# Tuning a minibinder against a DUF4258 domain-containing protein

The binder covered a mixed surface on a DUF4258 domain-containing protein from an Oligoflexia bacterium: the N-terminus, an arginine-rich helix just after it, and a neighboring patch where a helix runs into a strand, exposing hydrophobic side chains and backbone groups.

Target sequence: MTTFLKIRRDLRRGHFKLTIHARERMDDRSIFEGDIINVGLSCFDQFYSKKHESYNFTGYALDERVVTVACDYDNETLIITMFLEGD

Starting minibinder, 66 residues: NSLSEADRALLETYLQAQRELAKMYAEGKISEEELDRNEMTPPKDMSELGKREFNRQLDEILEAAQ

Modelled complex:
Amino acid sequence: MTTFLKIRRDLRRGHFKLTIHARERMDDRSIFEGDIINVGLSCFDQFYSKKHESYNFTGYALDERVVTVACDYDNETLIITMFLEGD
Amino acid sequence: NSLSEADRALLETYLQAQRELAKMYAEGKISEEELDRNEMTPPKDMSELGKREFNRQLDEILEAAQ
């Protein structure tokens, strides 16, 4: 099972932790955990960033905003940060 | 609630290609790395509902192959 699949499964199941920075980003953008779950469900683009050493997933929040979630993986999924389309 | 005909056709086409890759991996004809490099994402013009169904079926295909 690829690391992308493991993270995507965790995202759609709500099985993830958030950094303090990620929580602040969510608050600033009115993004909730249900939106992150929906990104996992609706993901339509994914890539690994060598520069940031992160797995990135692009999908939809529940209000249809396009969101990219940046994750680290070490036996569990840690959400590092996220970006809205147009950030 | 139900997929459009356009979304269903796209889903069938893309996922059939993915099933063929998964079968080749299970038969030892391609490596896990080759399977991973060729993992698809849903077409951007598919509806959100279609993208969700695409990902659900894709994950089932990949989990069954591993």

Nothing here was measured; all structures and binding effects are computational predictions. Each candidate was built on the best design so far, called the working design, and compared with it. Substitutions always refer to the binder.

## Candidate 1: T41W

Honestly, the T41W mutant looked like a step backward in predicted binding. In the binder's loop, T41 had hydrogen-bonded to the backbone of target F44 and rested against F44 and Q46. Tryptophan removed the hydroxyl and added bulk that this version of the binder perhaps could not accommodate, though no reliable pose emerged to check that.

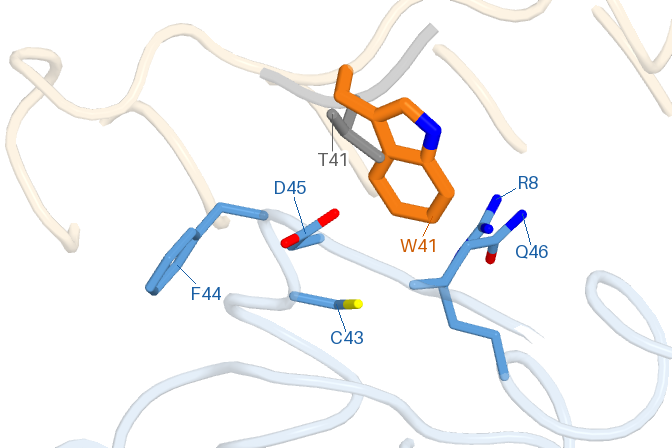
T41W near target R8, F44 and Q46, with the old side chain in gray, the new one in orange and target residues in blue. In every panel, a dashed line is a polar contact in that particular model; the text follows the consensus of the predictions, so the two can differ.

## Candidate 2: D59G/E63A/Q66A

Against the working design, D59G/E63A/Q66A likely lost on computed binding. Binder D59 had formed salt bridges with target R8 and R12, E63 had paired with target R12, and Q66 had hydrogen-bonded to the target's M1 backbone. The variant could not be placed with confidence. Lost charge pairing or a helix-weakening glycine could have been responsible.

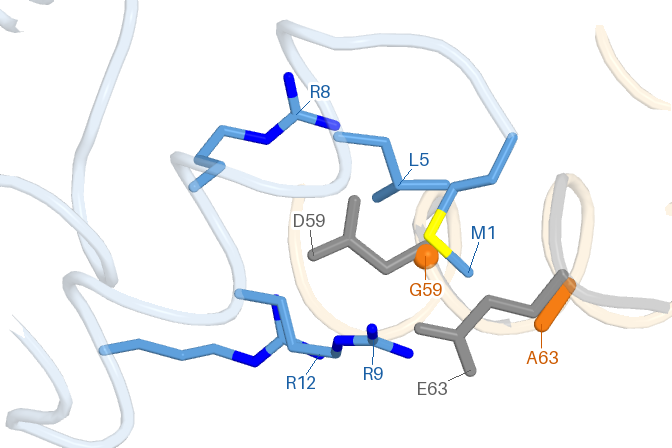
D59G and E63A, overlaid on the earlier pose near target L5, R8 and R12.

## Candidate 3: P42F

With P42F in place, the binder was predicted to bind worse. The proline had nestled against target C43 and F44, and its rigidity may have shaped the binder's loop. Where the phenylalanine would sit remained uncertain.

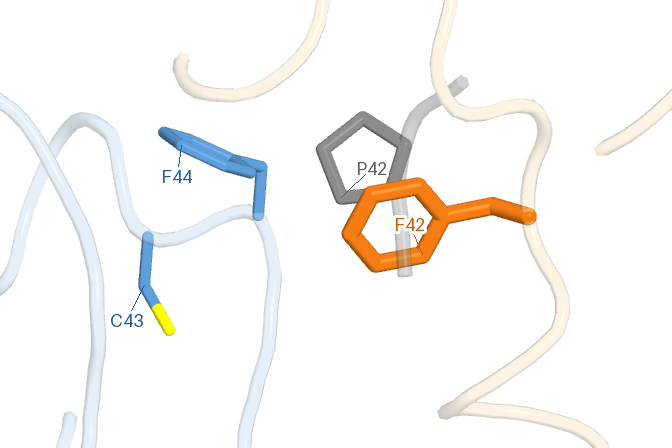
P42F, overlaid on the earlier pose beside target C43 and F44.

## Candidate 4: K44R/R52N/L62S

The K44R/R52N/L62S mutant looked like a setback in the predictions. Binder K44 had leaned on target F44, R52 on target L41 and S42, and L62 on target L5. Asparagine and serine offer less nonpolar surface, a possible cost, but the model gave no dependable pose and the substitutions were not separated.

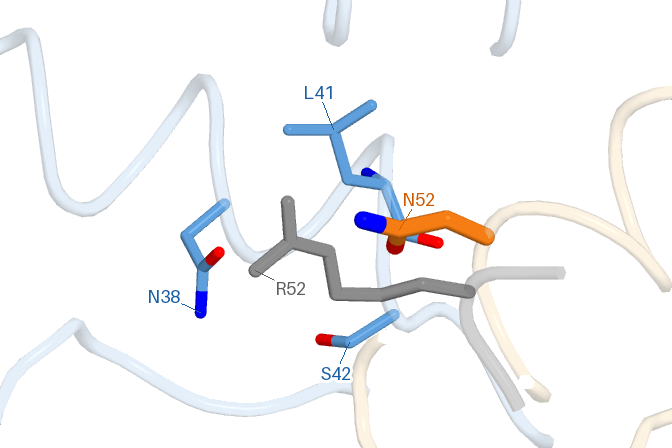
R52N near target N38, L41 and S42.

## Candidate 5: E39R/T41Y/E63R

Compared with the working design, E39R/T41Y/E63R lost on modelled binding. Binder E39 and E63 had paired with target R8 and R12, respectively, so reversing their charges may have introduced repulsion. T41Y also replaced the side chain that bonded to the target's F44 backbone. The new contacts could not be established.

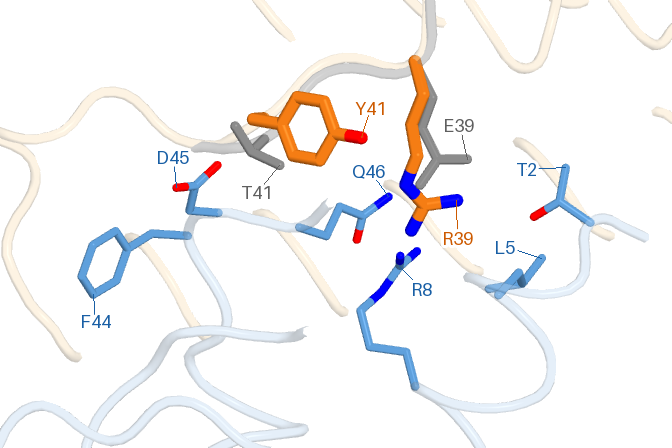
T41Y and E39R, overlaid on the earlier pose near target R8, F44 and Q46.

## Candidate 6: D45S

With D45S, the binder was expected to bind about the same. Neither side chain at this loop position kept a steady contact with the target, which fit the neutral result. The substitution was not kept.

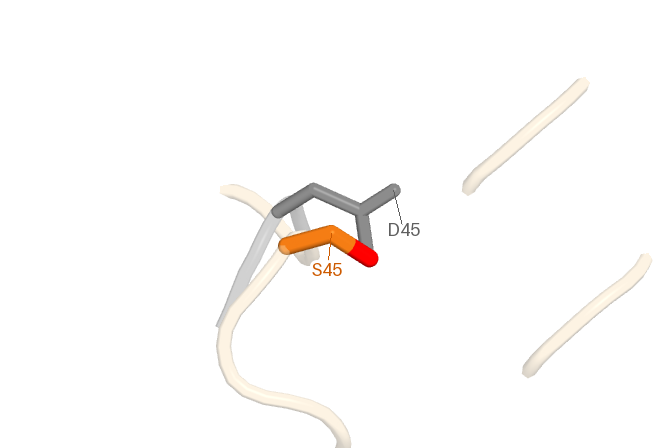
D45S on the binder, with no target residue close enough to be drawn.

## Candidate 7: E48Q

Honestly, E48Q looked like a wash for predicted binding. Like the glutamate, glutamine hydrogen-bonded to target N38 and lay against target Y60. It also removed a negative charge near target E64, but that repulsion apparently mattered little. The working design kept E48.

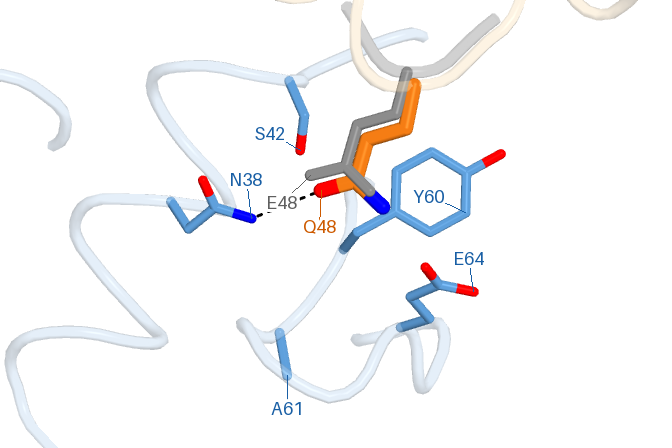
E48Q among target N38, Y60 and E64.

## Candidate 8: R52E

Against the working design, R52E came out behind on predicted binding. The arginine had contacted target L41 and S42 without forming a salt bridge. Glamate's shorter chain and carboxylate may have suited that helix end poorly, although the variant's placement was too uncertain to tell.

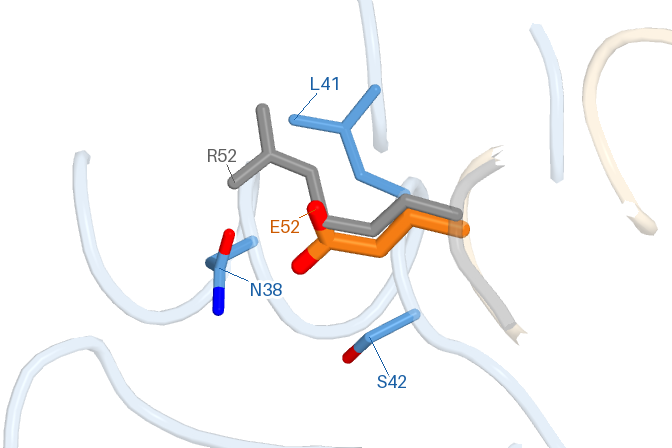
R52E, overlaid on the earlier pose near target N38, L41 and S42.

## Candidate 9: D36S/D59E/L62E

With D36S/D59E/L62E in place, computed binding was weaker, and no trustworthy pose emerged. Binder D36 had touched target T2, D59 had paired with target R8 and R12, and L62 had covered target L5. Putting a charge against that leucine was one plausible cost, but either of the other substitutions could have contributed.

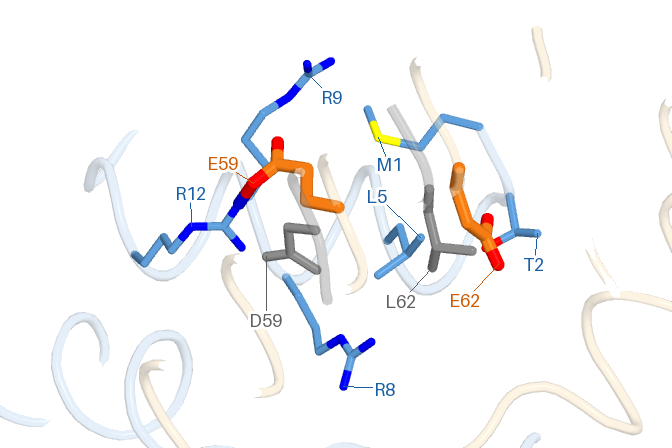
D59E and L62E near target L5, R8 and R12.

## Candidate 10: K51R

The K51R mutant looked like a step backward in the model. The lysine had lain against target F44 and Y60 and hydrogen-bonded to the latter. Arginine kept the charge yet gave no convincing pose, suggesting that shape mattered at this position.

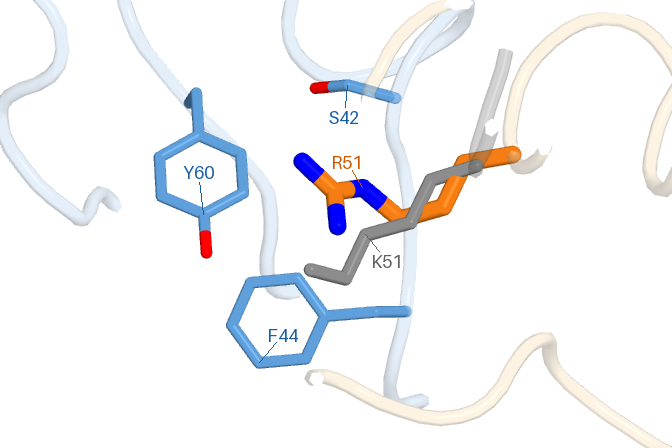
K51R beside target S42, F44 and Y60.

## Candidate 11: E32W

Set against the working design, E32W likely lost on predicted binding. E32, in the binder's second helix, had only grazed target M1. A large ring may have crowded the target's N-terminus, but its position could not be pinned down.

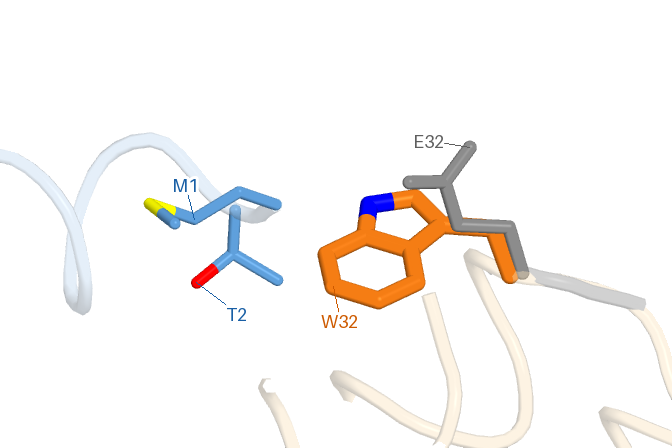
E32W, overlaid on the earlier pose near target M1 and T2.

## Candidate 12: E32D

With E32D in place, the binder was predicted to bind better, and this became the working design. Where glutamate had brushed target M1, the shorter aspartate settled against target T2.

Elsewhere, binder D36 gained a hydrogen bond to target T2, while binder N55 and the M40 backbone gained bonds to target R8. Binder E39 and D59 lost their salt bridges to R8, and T41 lost its bond to the target's F44 backbone. The shorter side chain may have let the interface reseat more favorably.

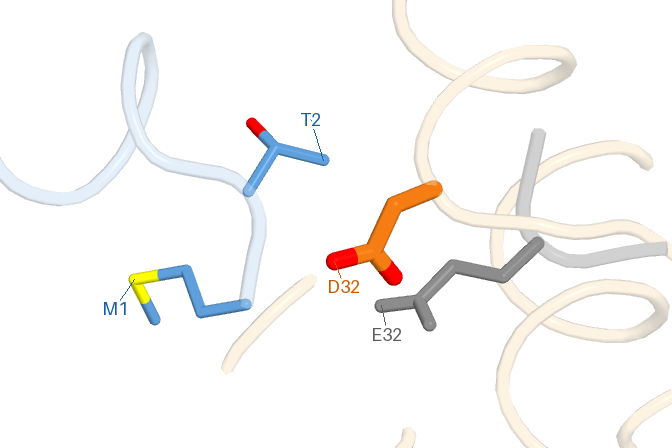
E32D beside target M1 and T2.

## Candidate 13: E48D

Frankly, E48D looked like a large step backward in predicted binding, and it left the pose unresolved. Glutamine had been tolerated here in the starting design, so reach probably mattered more than charge. Aspartate, one methylene shorter, may have fallen short of target N38 and Y60.

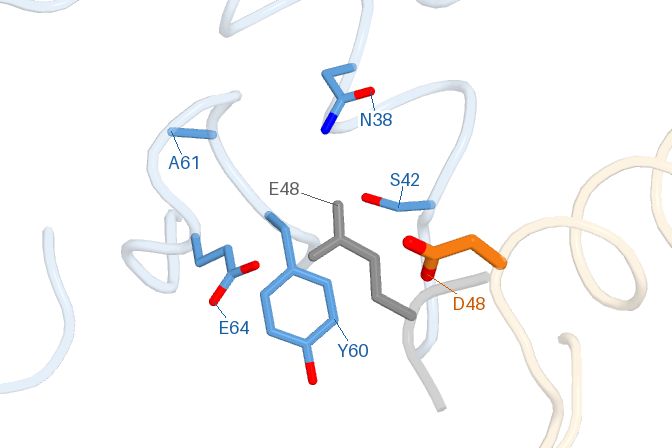
E48D near target N38, Y60 and E64.

## Candidate 14: Y25F/R52K/D59A

Against the working design, Y25F/R52K/D59A lost heavily on computed binding. Y25F removed the hydroxyl that could bond to the target's M1 backbone, R52K altered the side chain covering target L41 and S42, and D59A removed the acid paired with target R12. With no credible pose and all three changed together, the loss could not be assigned to one.

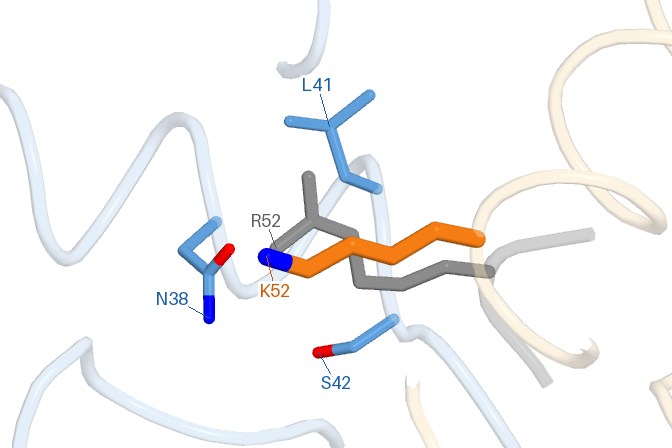
R52K near target N38, L41 and S42.

## Candidate 15: K51W

With K51W, the binder was predicted to bind far better, and the substitution joined E32D in the working design. Lysine had contacted target F44 and Y60, whereas tryptophan spread across target L41, S42 and Y60. Its broad ring plausibly more than repaid the lost hydrogen bond to Y60.

The binder's loop contacts changed too. T41 let go of target F44 and Q46, and P42 of target C43. Binder E39 met target Q46 and bonded through its backbone to target R8, though it also approached the like-charged target D45.

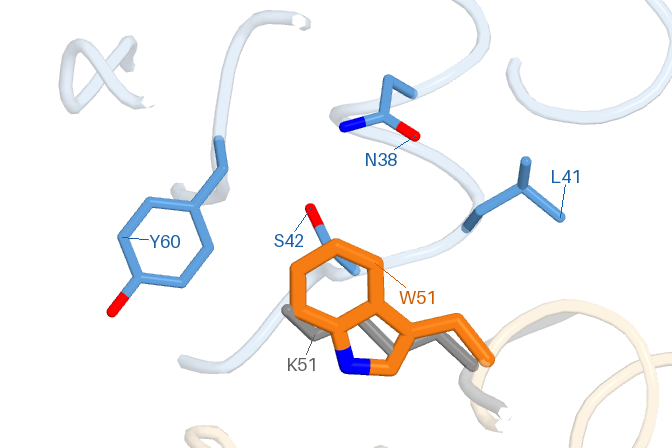
K51W near target L41, S42 and Y60, with the old binder overlaid on the new pose.

## Candidate 16: L35Y/T41W/R52L

The L35Y/T41W/R52L mutant looked like an improvement in predicted binding, and all three substitutions were kept. Y35 rested on target T2 and L5, which leucine had hardly reached. T41 had been touching only target C43, while W41 spanned target R8 and C43 through Q46. L52 covered target L41 and S42, where arginine had retained only L41.

Binder Y25 also gained contacts with target M1 and T2, while E39 shed its newly acquired interactions, including the unfavorable one. No single substitution could take the credit. T41W had fared worse alone in the starting design, so its effect probably depended on the surrounding changes.

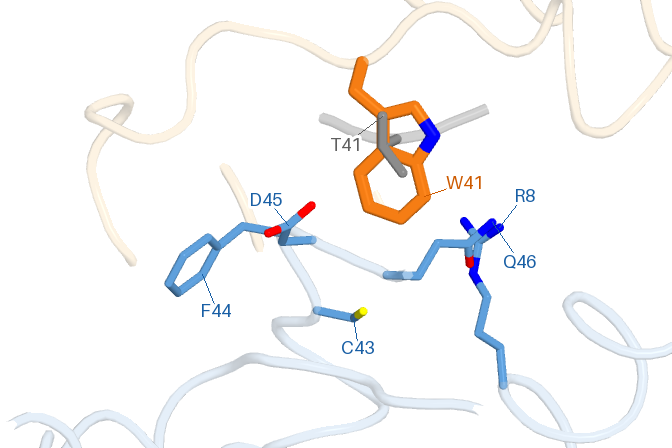
T41W near target R8, C43, F44, D45 and Q46, with the old binder overlaid on the new pose.

## The final design and what the target wants

Candidate 16 was the best overall, carrying E32D/L35Y/T41W/K51W/R52L. It was predicted to bind far better than the start, with a confidently modelled interface.

Final sequence: NSLSEADRALLETYLQAQRELAKMYAEGKISDEEYDRNEMWPPKDMSELGWLEFNRQLDEILEAAQ

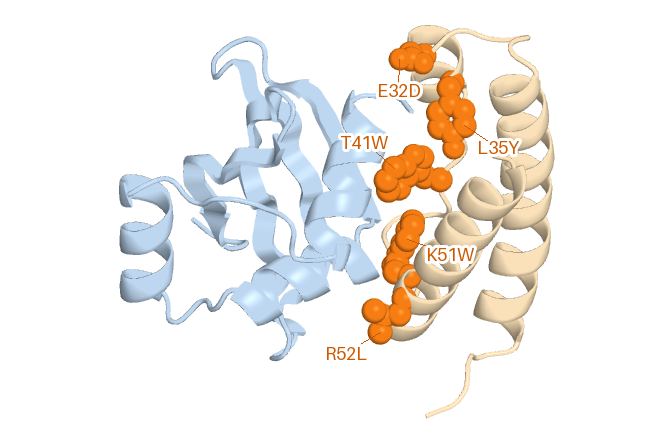
The whole final complex, with the target in pale blue, the binder in pale orange and side chains that differ from the start as orange spheres.

The predictions favored broad nonpolar side chains over the target's helix-to-strand patch. The clearest case was tryptophan at binder position 51, which ended up against target S42 and F44. Binder W41 and L52, supported only as part of a group, extended that coverage, while N55 hydrogen-bonded to the target's C43 backbone. Position 48 seemed to need the reach of glutamate or glutamine.

At the target's N-terminus, the predictions favored a short aspartate at binder position 32, alongside Y25, Y35 and D36, with L62 covering target L5. Acids complemented the basic helix: binder E39, D59 and E63 finished paired with target R8, R12 and R13, respectively, although those positions were only varied in combinations.

The predictions argued against stripping or reversing those acids, and against tryptophan at binder position 32, phenylalanine at 42, aspartate at 48, arginine at 51 and glutamate at 52. They favored a bulky ring at 41 only in the company of other interface changes.